The target is a bacterial VOC domain-containing protein: MQLQQIHHIAIICSDYAVSKEFYVGKLGLQVVQETYRAQRQSYKLDLALNGLYQIELFSFPEPPPRRSQPEACGLRHLAFSVKDLEAAVAELNEKGIITEPIRVDELTGKQFTFFQDPDGLPLELYES

The starting binder is a nanobody, numbered sequentially along its chain: QVQLQESGGGLVQPGGSLRLSCAASGFTLRDYYMSWVRQAPGEGREWVSSITAGDGIPYYADSVKGRFTIARDNVKNTLYLLMDSLKSDDTAVYYCAKFEEINPQRHMRIYWGQGTQVTVSS

The predicted pose of the binder on its target:
Amino acid sequence: MQLQQIHHIAIICSDYAVSKEFYVGKLGLQVVQETYRAQRQSYKLDLALNGLYQIELFSFPEPPPRRSQPEACGLRHLAFSVKDLEAAVAELNEKGIITEPIRVDELTGKQFTFFQDPDGLPLELYES
Amino acid sequence: QVQLQESGGGLVQPGGSLRLSCAASGFTLRDYYMSWVRQAPGEGREWVSSITAGDGIPYYADSVKGRFTIARDNVKNTLYLLMDSLKSDDTAVYYCAKFEEINPQRHMRIYWGQGTQVTVSS
């Protein structure tokens, strides 16, 4: 078996409008397709990064909040690479996004930082 | 036990001033990266200002630069946000946040206060 790549990551959001603005308006992901399923009162939003489908955003009425503190087993965070970490952080902050202080990975010498999506999913920026 | 208690909010006219306080207990304030964050009705949380651990280097969102000042009093273990030239767009609940590194290369734990309401009405 040869896995080729991660095809996409699925994310549940509690407030579709807030999360769509976050991923599309603030992070700049591109909408591939938006589907509303009235029977489930649910949106499915397919998002691309650099022309590649990467994220599938689902809304559901009143989903249980995620457990991020304390951490639970499962997907812990999602990381994005960026060429210029300091410039990326400045852009996030200009858009009102809260970021942690920049830290250095002692094993690689690369800079990284964290922020969160609207439901508290840890997102990471990592210097390429 | 980490606790953050915001106070000093209220109703103020445009152009007015307020001083928000964040009383910290269970930790030494100067040892941690601290932020002020606000949330207007129907909006997400918006970063306002931060102060670095130790040296106390302040940072501000462009929307508040020149009008707001973050400060800390290490004797009283209290973080402040001094707000001048207030505008209707500054109406929000203001939160104090503490960032704590639990493990290297992992996201930090964020502790939030309960918030204090600031209302700027014309």

All structures and binding outcomes described here are computed, not measured.

## Mutant 1: I110S

The predicted takeaway for I110S is that binding deteriorates sharply. Ile110, in the binder's CDR3 loop, only grazes the target's Gln69 and Gln116, yet serine leaves the nanobody without a reliable docking position. Such light contacts do not explain the loss; the hydrophobic side chain may instead support the loop's shape.

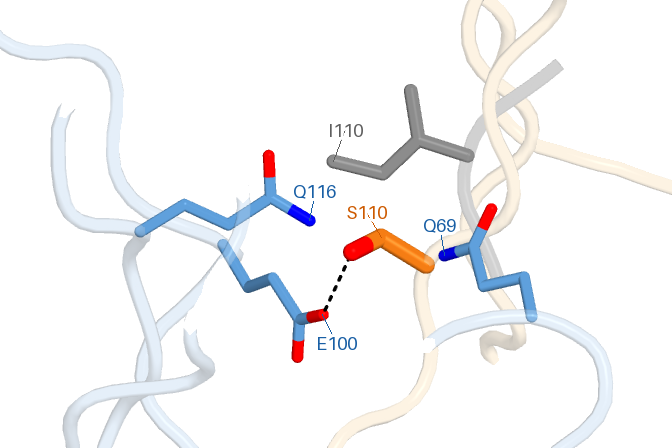
I110S beside target Gln69, Glu100 and Gln116, with the old side chain gray, the new one orange and target residues blue. Each close-up shows one of several predicted models, with close polar atoms joined by dashes; the text goes by what most predictions agree on, which may be fewer bonds.

## Mutant 2: M108H

Following M108H, the target is expected to be bound far more weakly than by the parent sequence. Met108 of CDR3 lies against target Glu100, Pro101 and Arg103 and makes backbone hydrogen bonds to Gln69 and Glu100. Histidine gives no convincing complex, perhaps because a rigid, polar ring cannot follow this surface as flexible methionine does.

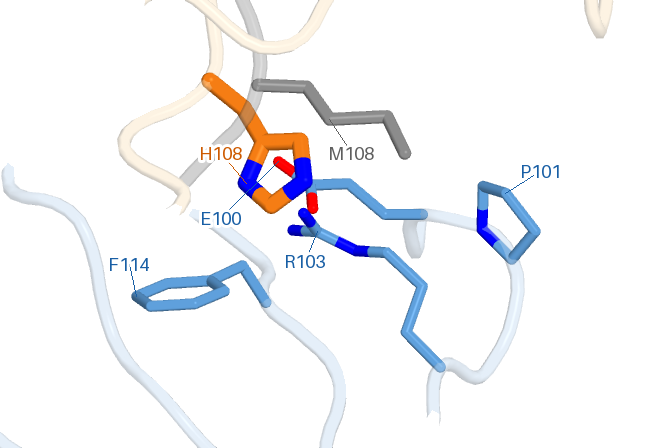
M108H laid onto the parent's pose, with target Glu100, Pro101, Arg103 and Phe114.

## Mutant 3: N103D

With N103D, predicted binding improves over the parent sequence. Asn103 of CDR3 merely brushes the target's Arg103, whereas aspartate makes a backbone hydrogen bond to it, and its negative charge plausibly suits that basic neighbour. Binder Arg109 also gains a hydrogen bond to target Gln69, while binder Gln105 stops packing against target Asp105 and Phe112. N103D is carried forward.

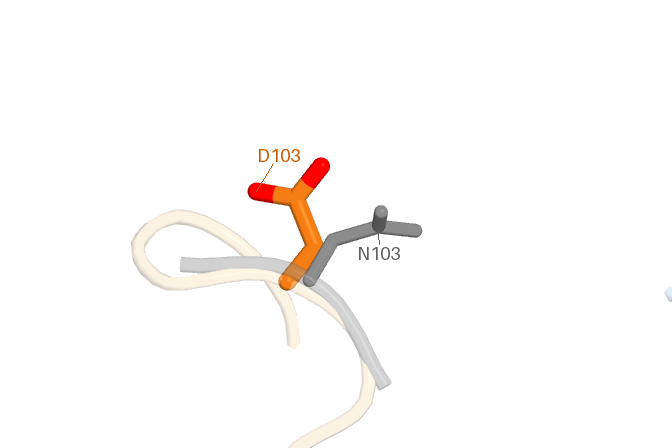
N103D, with no target residue close enough to be drawn.

## Mutant 4: H107P

For H107P, the upshot is that modelled binding holds steady. His107 of CDR3 hydrogen-bonds to target Glu71 and rests against Glu71, Phe114 and Pro122. Proline keeps only the last two contacts, and the hydrogen bond from binder Arg109 to target Gln69 also goes. Nonpolar contact therefore seems to be what matters here. The parent sequence is retained.

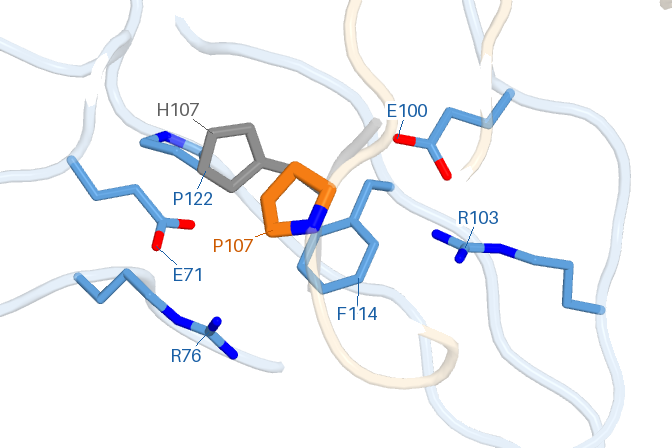
H107P among target residues including Glu71, Phe114 and Pro122.

## Mutant 5: R109K/I110P

After R109K/I110P, the target is predicted to be held much less well than by the parent sequence. In the parent's CDR3, Arg109 packs and hydrogen-bonds with target Gln69, and Ile110 skims target Gln116. The mutant has no dependable binding mode. Proline may distort the backbone, but the two replacements cannot be judged separately.

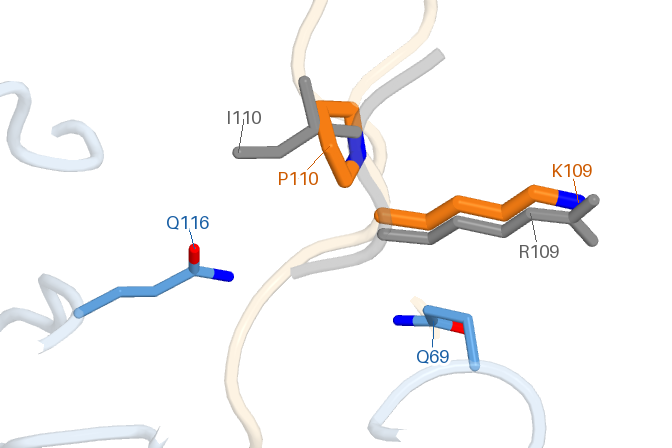
R109K/I110P with target Gln69 and Gln116.

## Mutant 6: M108D

With M108D, computed binding falls far below that of the parent sequence. Methionine's fit against target Glu100, Pro101 and Arg103 gives way to an uncertain placement of the whole binder. Aspartate is probably too short to cover this patch, and it would bring a negative charge close to Glu100.

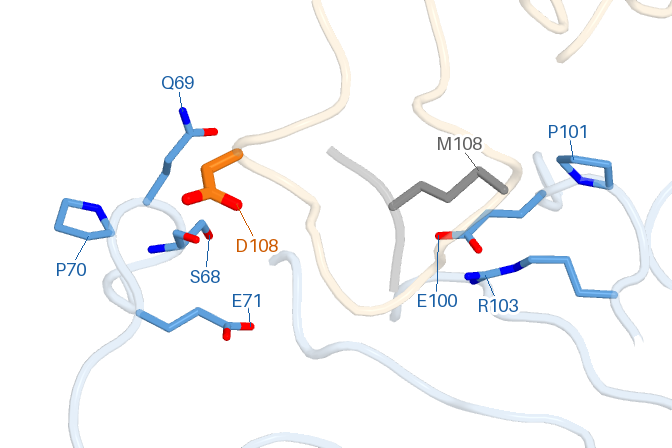
M108D laid onto the parent's pose, with target residues including Glu100, Pro101 and Arg103.

## Mutant 7: I110T

The takeaway for I110T is a steep decline in predicted binding. The parent's Ile110 makes only glancing contact with target Gln116, but threonine yields no trustworthy complex. Since threonine preserves the branching of isoleucine, the missing property is more likely hydrophobic bulk, possibly needed within the nanobody itself.

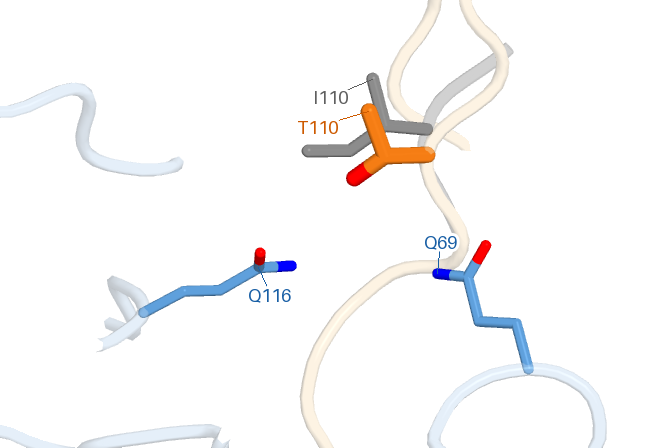
I110T with target Gln69 and Gln116.

## Mutant 8: F99G

Following F99G, the nanobody is expected to bind far worse than the parent sequence. Phe99, near the start of CDR3, presses against target Ile98 and Glu100, and no well-defined complex emerges without it. Glycine removes the whole side chain, presumably leaving a gap and loosening the base of the loop.

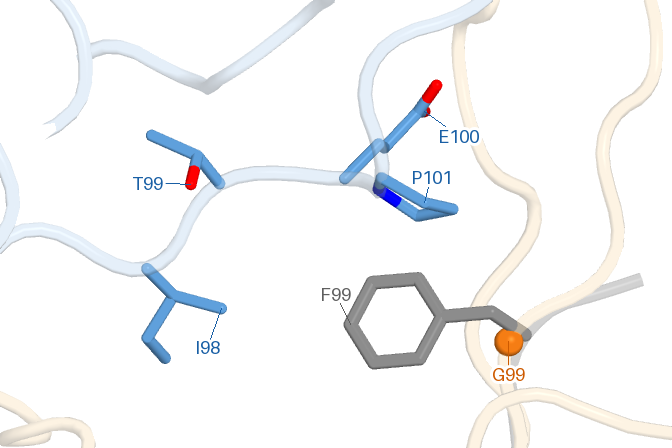
F99G laid onto the parent's pose, with target Ile98, Thr99, Glu100 and Pro101.

## Mutant 9: R109L

With R109L, predicted binding stays level with the parent sequence. Leucine still lies against target Gln69 but cannot supply arginine's hydrogen bond. Binder Arg106 now bonds to Gln69, which may compensate, while binder His107 loses its contacts with target Glu71. A positive charge at binder position 109 appears dispensable in this setting, though leucine is not adopted.

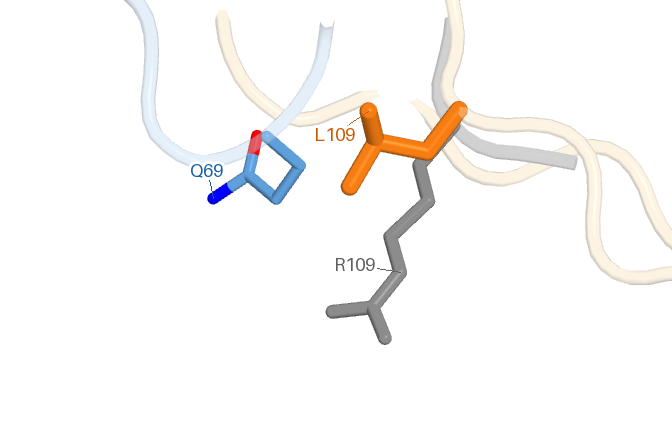
R109L beside target Gln69.

## Mutant 10: M108K

For M108K, the result is that modelled binding deteriorates severely. Lysine is long and flexible like methionine, yet it offers no credible substitute for the packing on target Glu100, Pro101 and Arg103. Length alone seems insufficient, and a charged tip may be costly to bury near Arg103.

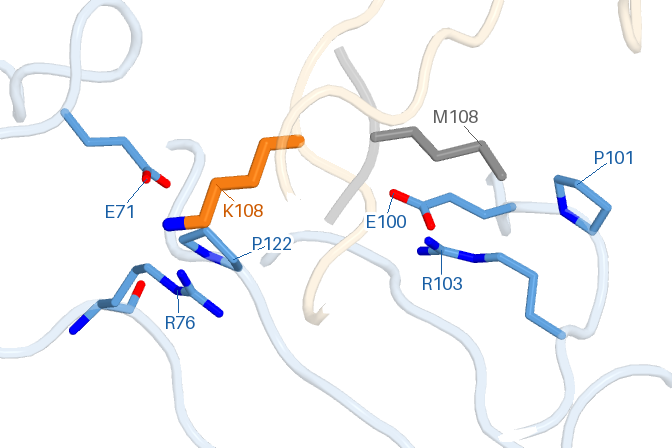
M108K laid onto the parent's pose, with target residues including Arg76, Glu100, Pro101 and Arg103.

## Mutant 11: F99R

After F99R, the target is predicted to be bound much more weakly than by the parent sequence. Arginine could in principle pair with target Glu100, but the binder finds no settled position. The phenyl ring's contact with target Ile98 and Glu100 apparently depends on a nonpolar surface that arginine does not reproduce.

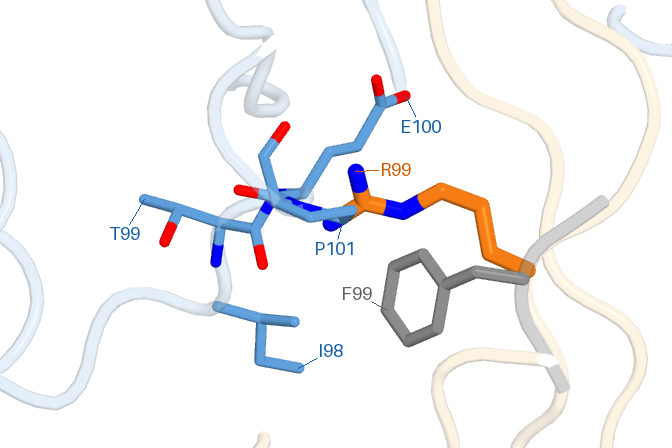
F99R laid onto the parent's pose, with target Ile98, Thr99, Glu100 and Pro101.

## Mutant 12: M108V

With M108V, computed binding drops steeply relative to the parent sequence. Valine is nonpolar, but the complex again cannot be placed with confidence. A short, branched side chain probably cannot span target Glu100, Pro101 and Arg103, suggesting that methionine serves by combining reach, flexibility and neutrality.

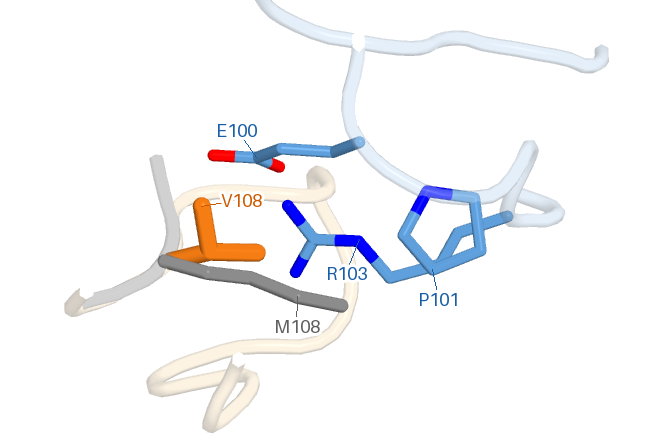
M108V laid onto the parent's pose, with target Glu100, Pro101 and Arg103.

## Mutant 13: H107P/R109E

The takeaway for H107P/R109E is that predicted binding is about unchanged. Proline gives up histidine's contacts with target Glu71 while staying against Phe114 and Pro122. Glutamate trades arginine's hydrogen bond and packing with target Gln69 for a faint touch. Neither hydrogen bond appears essential, and the parent sequence stays as it is.

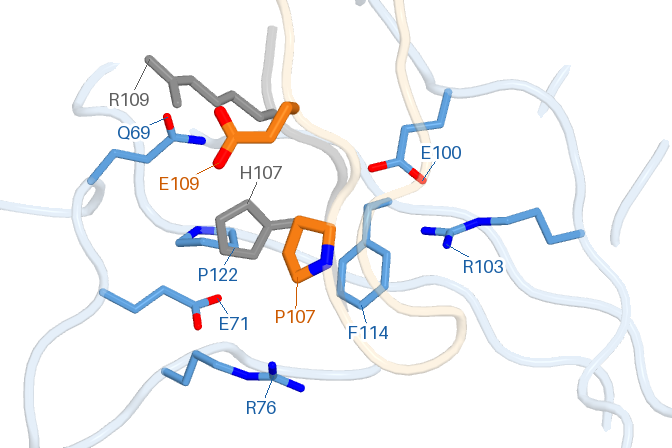
H107P/R109E with target residues including Gln69, Glu71, Phe114 and Pro122.

## Mutant 14: R106S/R109E

Following R106S/R109E, the target is expected to be bound better than by the parent sequence. Arg106 of CDR3 forms a salt bridge with target Glu71, but also sits against the like-charged target Arg76. Serine hydrogen-bonds to Arg76 instead and preserves the backbone hydrogen bond to target Arg103. Binder Glu109, unlike the arginine it replaces, scarcely reaches target Gln69.

Nearby, binder Asp103 exchanges its backbone bond to target Arg103 for a salt bridge with Arg76. Binder Gln105 and His107 lose their hydrogen bonds to target Asp105 and Glu71, respectively. Better charge matching around Arg76 plausibly outweighs these losses, although this mutant alone does not isolate either replacement. Both are carried forward.

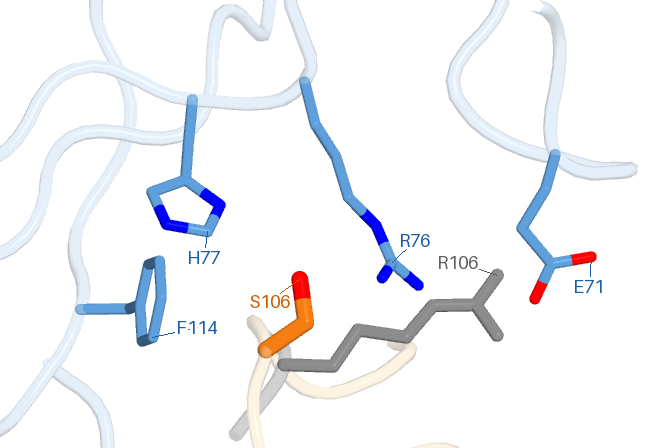
R106S with target Glu71, Arg76, His77 and Phe114.

## Mutant 15: S106G

With S106G, modelled binding holds steady against the parent sequence. Glycine loses the hydrogen bond to target Arg76 but keeps the backbone bond to target Arg103. Binder Asp103 regains its own backbone bond to Arg103, and binder His107 again meets target Glu71. Avoiding a bulky cation here may matter more than supplying a hydroxyl. Serine is retained.

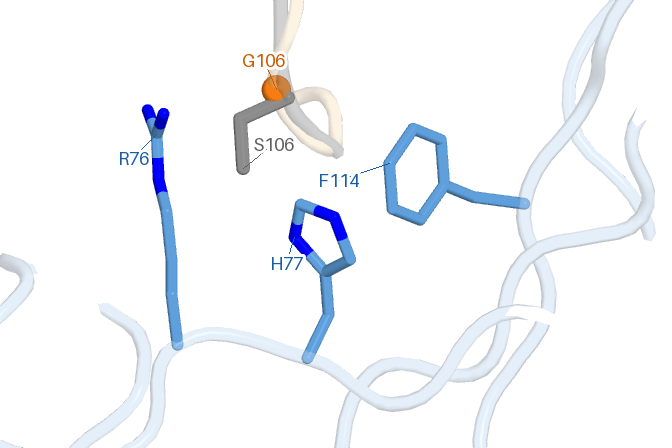
S106G with target Arg76, His77 and Phe114.

## Mutant 16: F99L/Q105Y

For F99L/Q105Y, the upshot is a large loss of predicted binding. In the parent's CDR3, Phe99 rests on target Ile98 and Glu100, while Gln105 lightly touches target His77, Asp105, Glu106 and Leu107. The mutant has no reliable docked arrangement. Loss of the phenyl ring would fit the earlier results at position 99, but the bulky tyrosine could also be responsible.

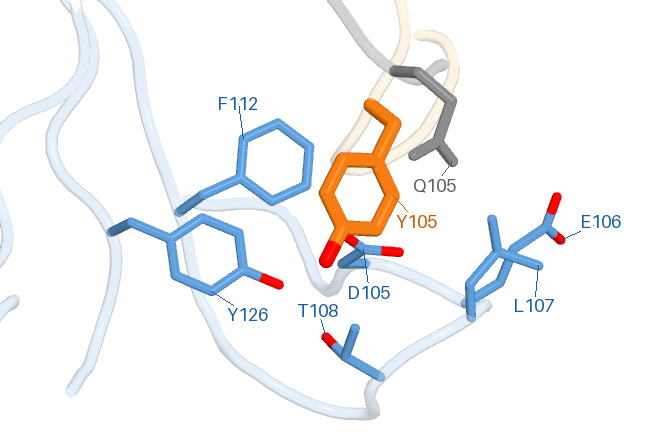
Q105Y laid onto the parent's pose, with target residues including Asp105, Glu106, Leu107 and Phe112.

## Mutant 17: Y33R

After Y33R, the target is predicted to be bound far less well than by the parent sequence. Tyr33 of CDR1 lies against target Pro101. Arginine keeps that contact and adds a hydrogen bond to the backbone of target Thr99, but the binder's framework Val37 parts from target Ile98. The new bond apparently cannot repay the loss of an aromatic face on proline and of nearby hydrophobic packing.

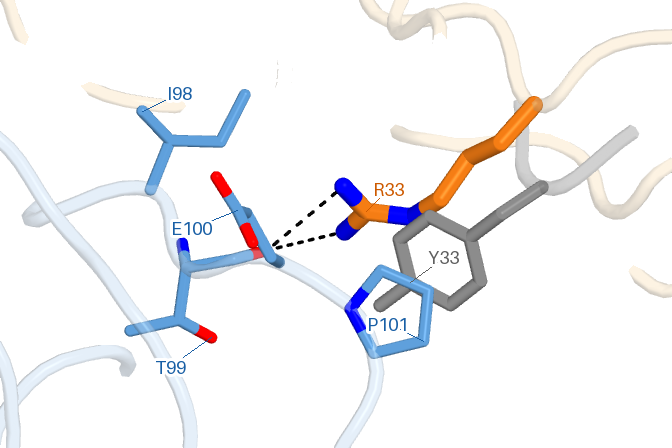
Y33R with target Ile98, Thr99, Glu100 and Pro101.

## Mutant 18: E109R

With E109R, computed binding improves over the parent sequence. The restored CDR3 arginine packs against target Gln69, which glutamate hardly touches. That fuller contact may account for the gain, although glutamate is tolerated alongside H107P, so the preference seems to depend on the surrounding loop. The replacement is kept.

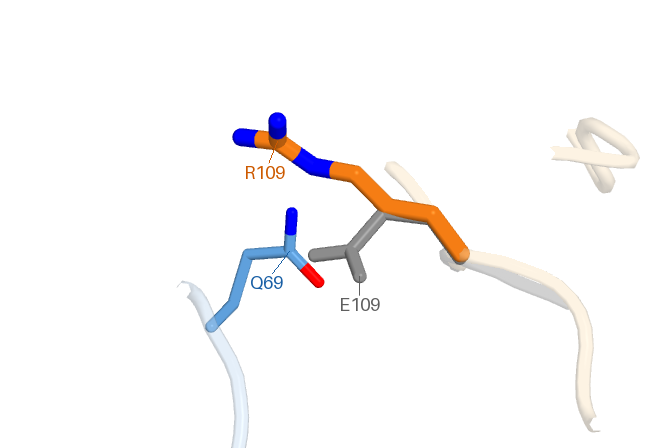
E109R beside target Gln69.

## What the target favors

The best design is N103D/R106S, predicted to bind far better than the starting nanobody and with a confidently modelled interface: QVQLQESGGGLVQPGGSLRLSCAASGFTLRDYYMSWVRQAPGEGREWVSSITAGDGIPYYADSVKGRFTIARDNVKNTLYLLMDSLKSDDTAVYYCAKFEEIDPQSHMRIYWGQGTQVTVSS

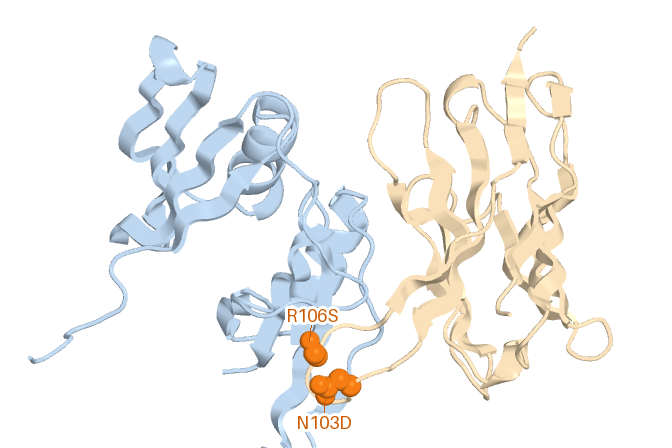
The final complex, with the target pale blue, the binder pale orange and the side chains that differ from the start as orange spheres.

The predictions favor nonpolar cover for the target's stretch from Ile98 to Arg103, supplied by aromatic residues at binder positions 33 and 99 and by methionine at 108. Framework Val37 and Trp47 also meet target Ile98, though neither is varied here. Binder position 110 favors isoleucine despite its slight contact with the target.

Around target Arg76, the preferred binder has aspartate at 103 and a small, neutral residue, serine or glycine, at 106. Binder position 107 accepts histidine or proline against target Phe114 and Pro122. Position 109 is also fairly permissive, with arginine preferred to glutamate beside target Gln69 in the final loop.

The predictions argue against a large cation facing target Arg76, a charged, short or rigid side chain at binder position 108, a small polar one at 110, and removal of the aromatic ring at 33 or 99. Several side-chain hydrogen bonds can be traded away at little predicted cost, provided the nonpolar packing stays intact.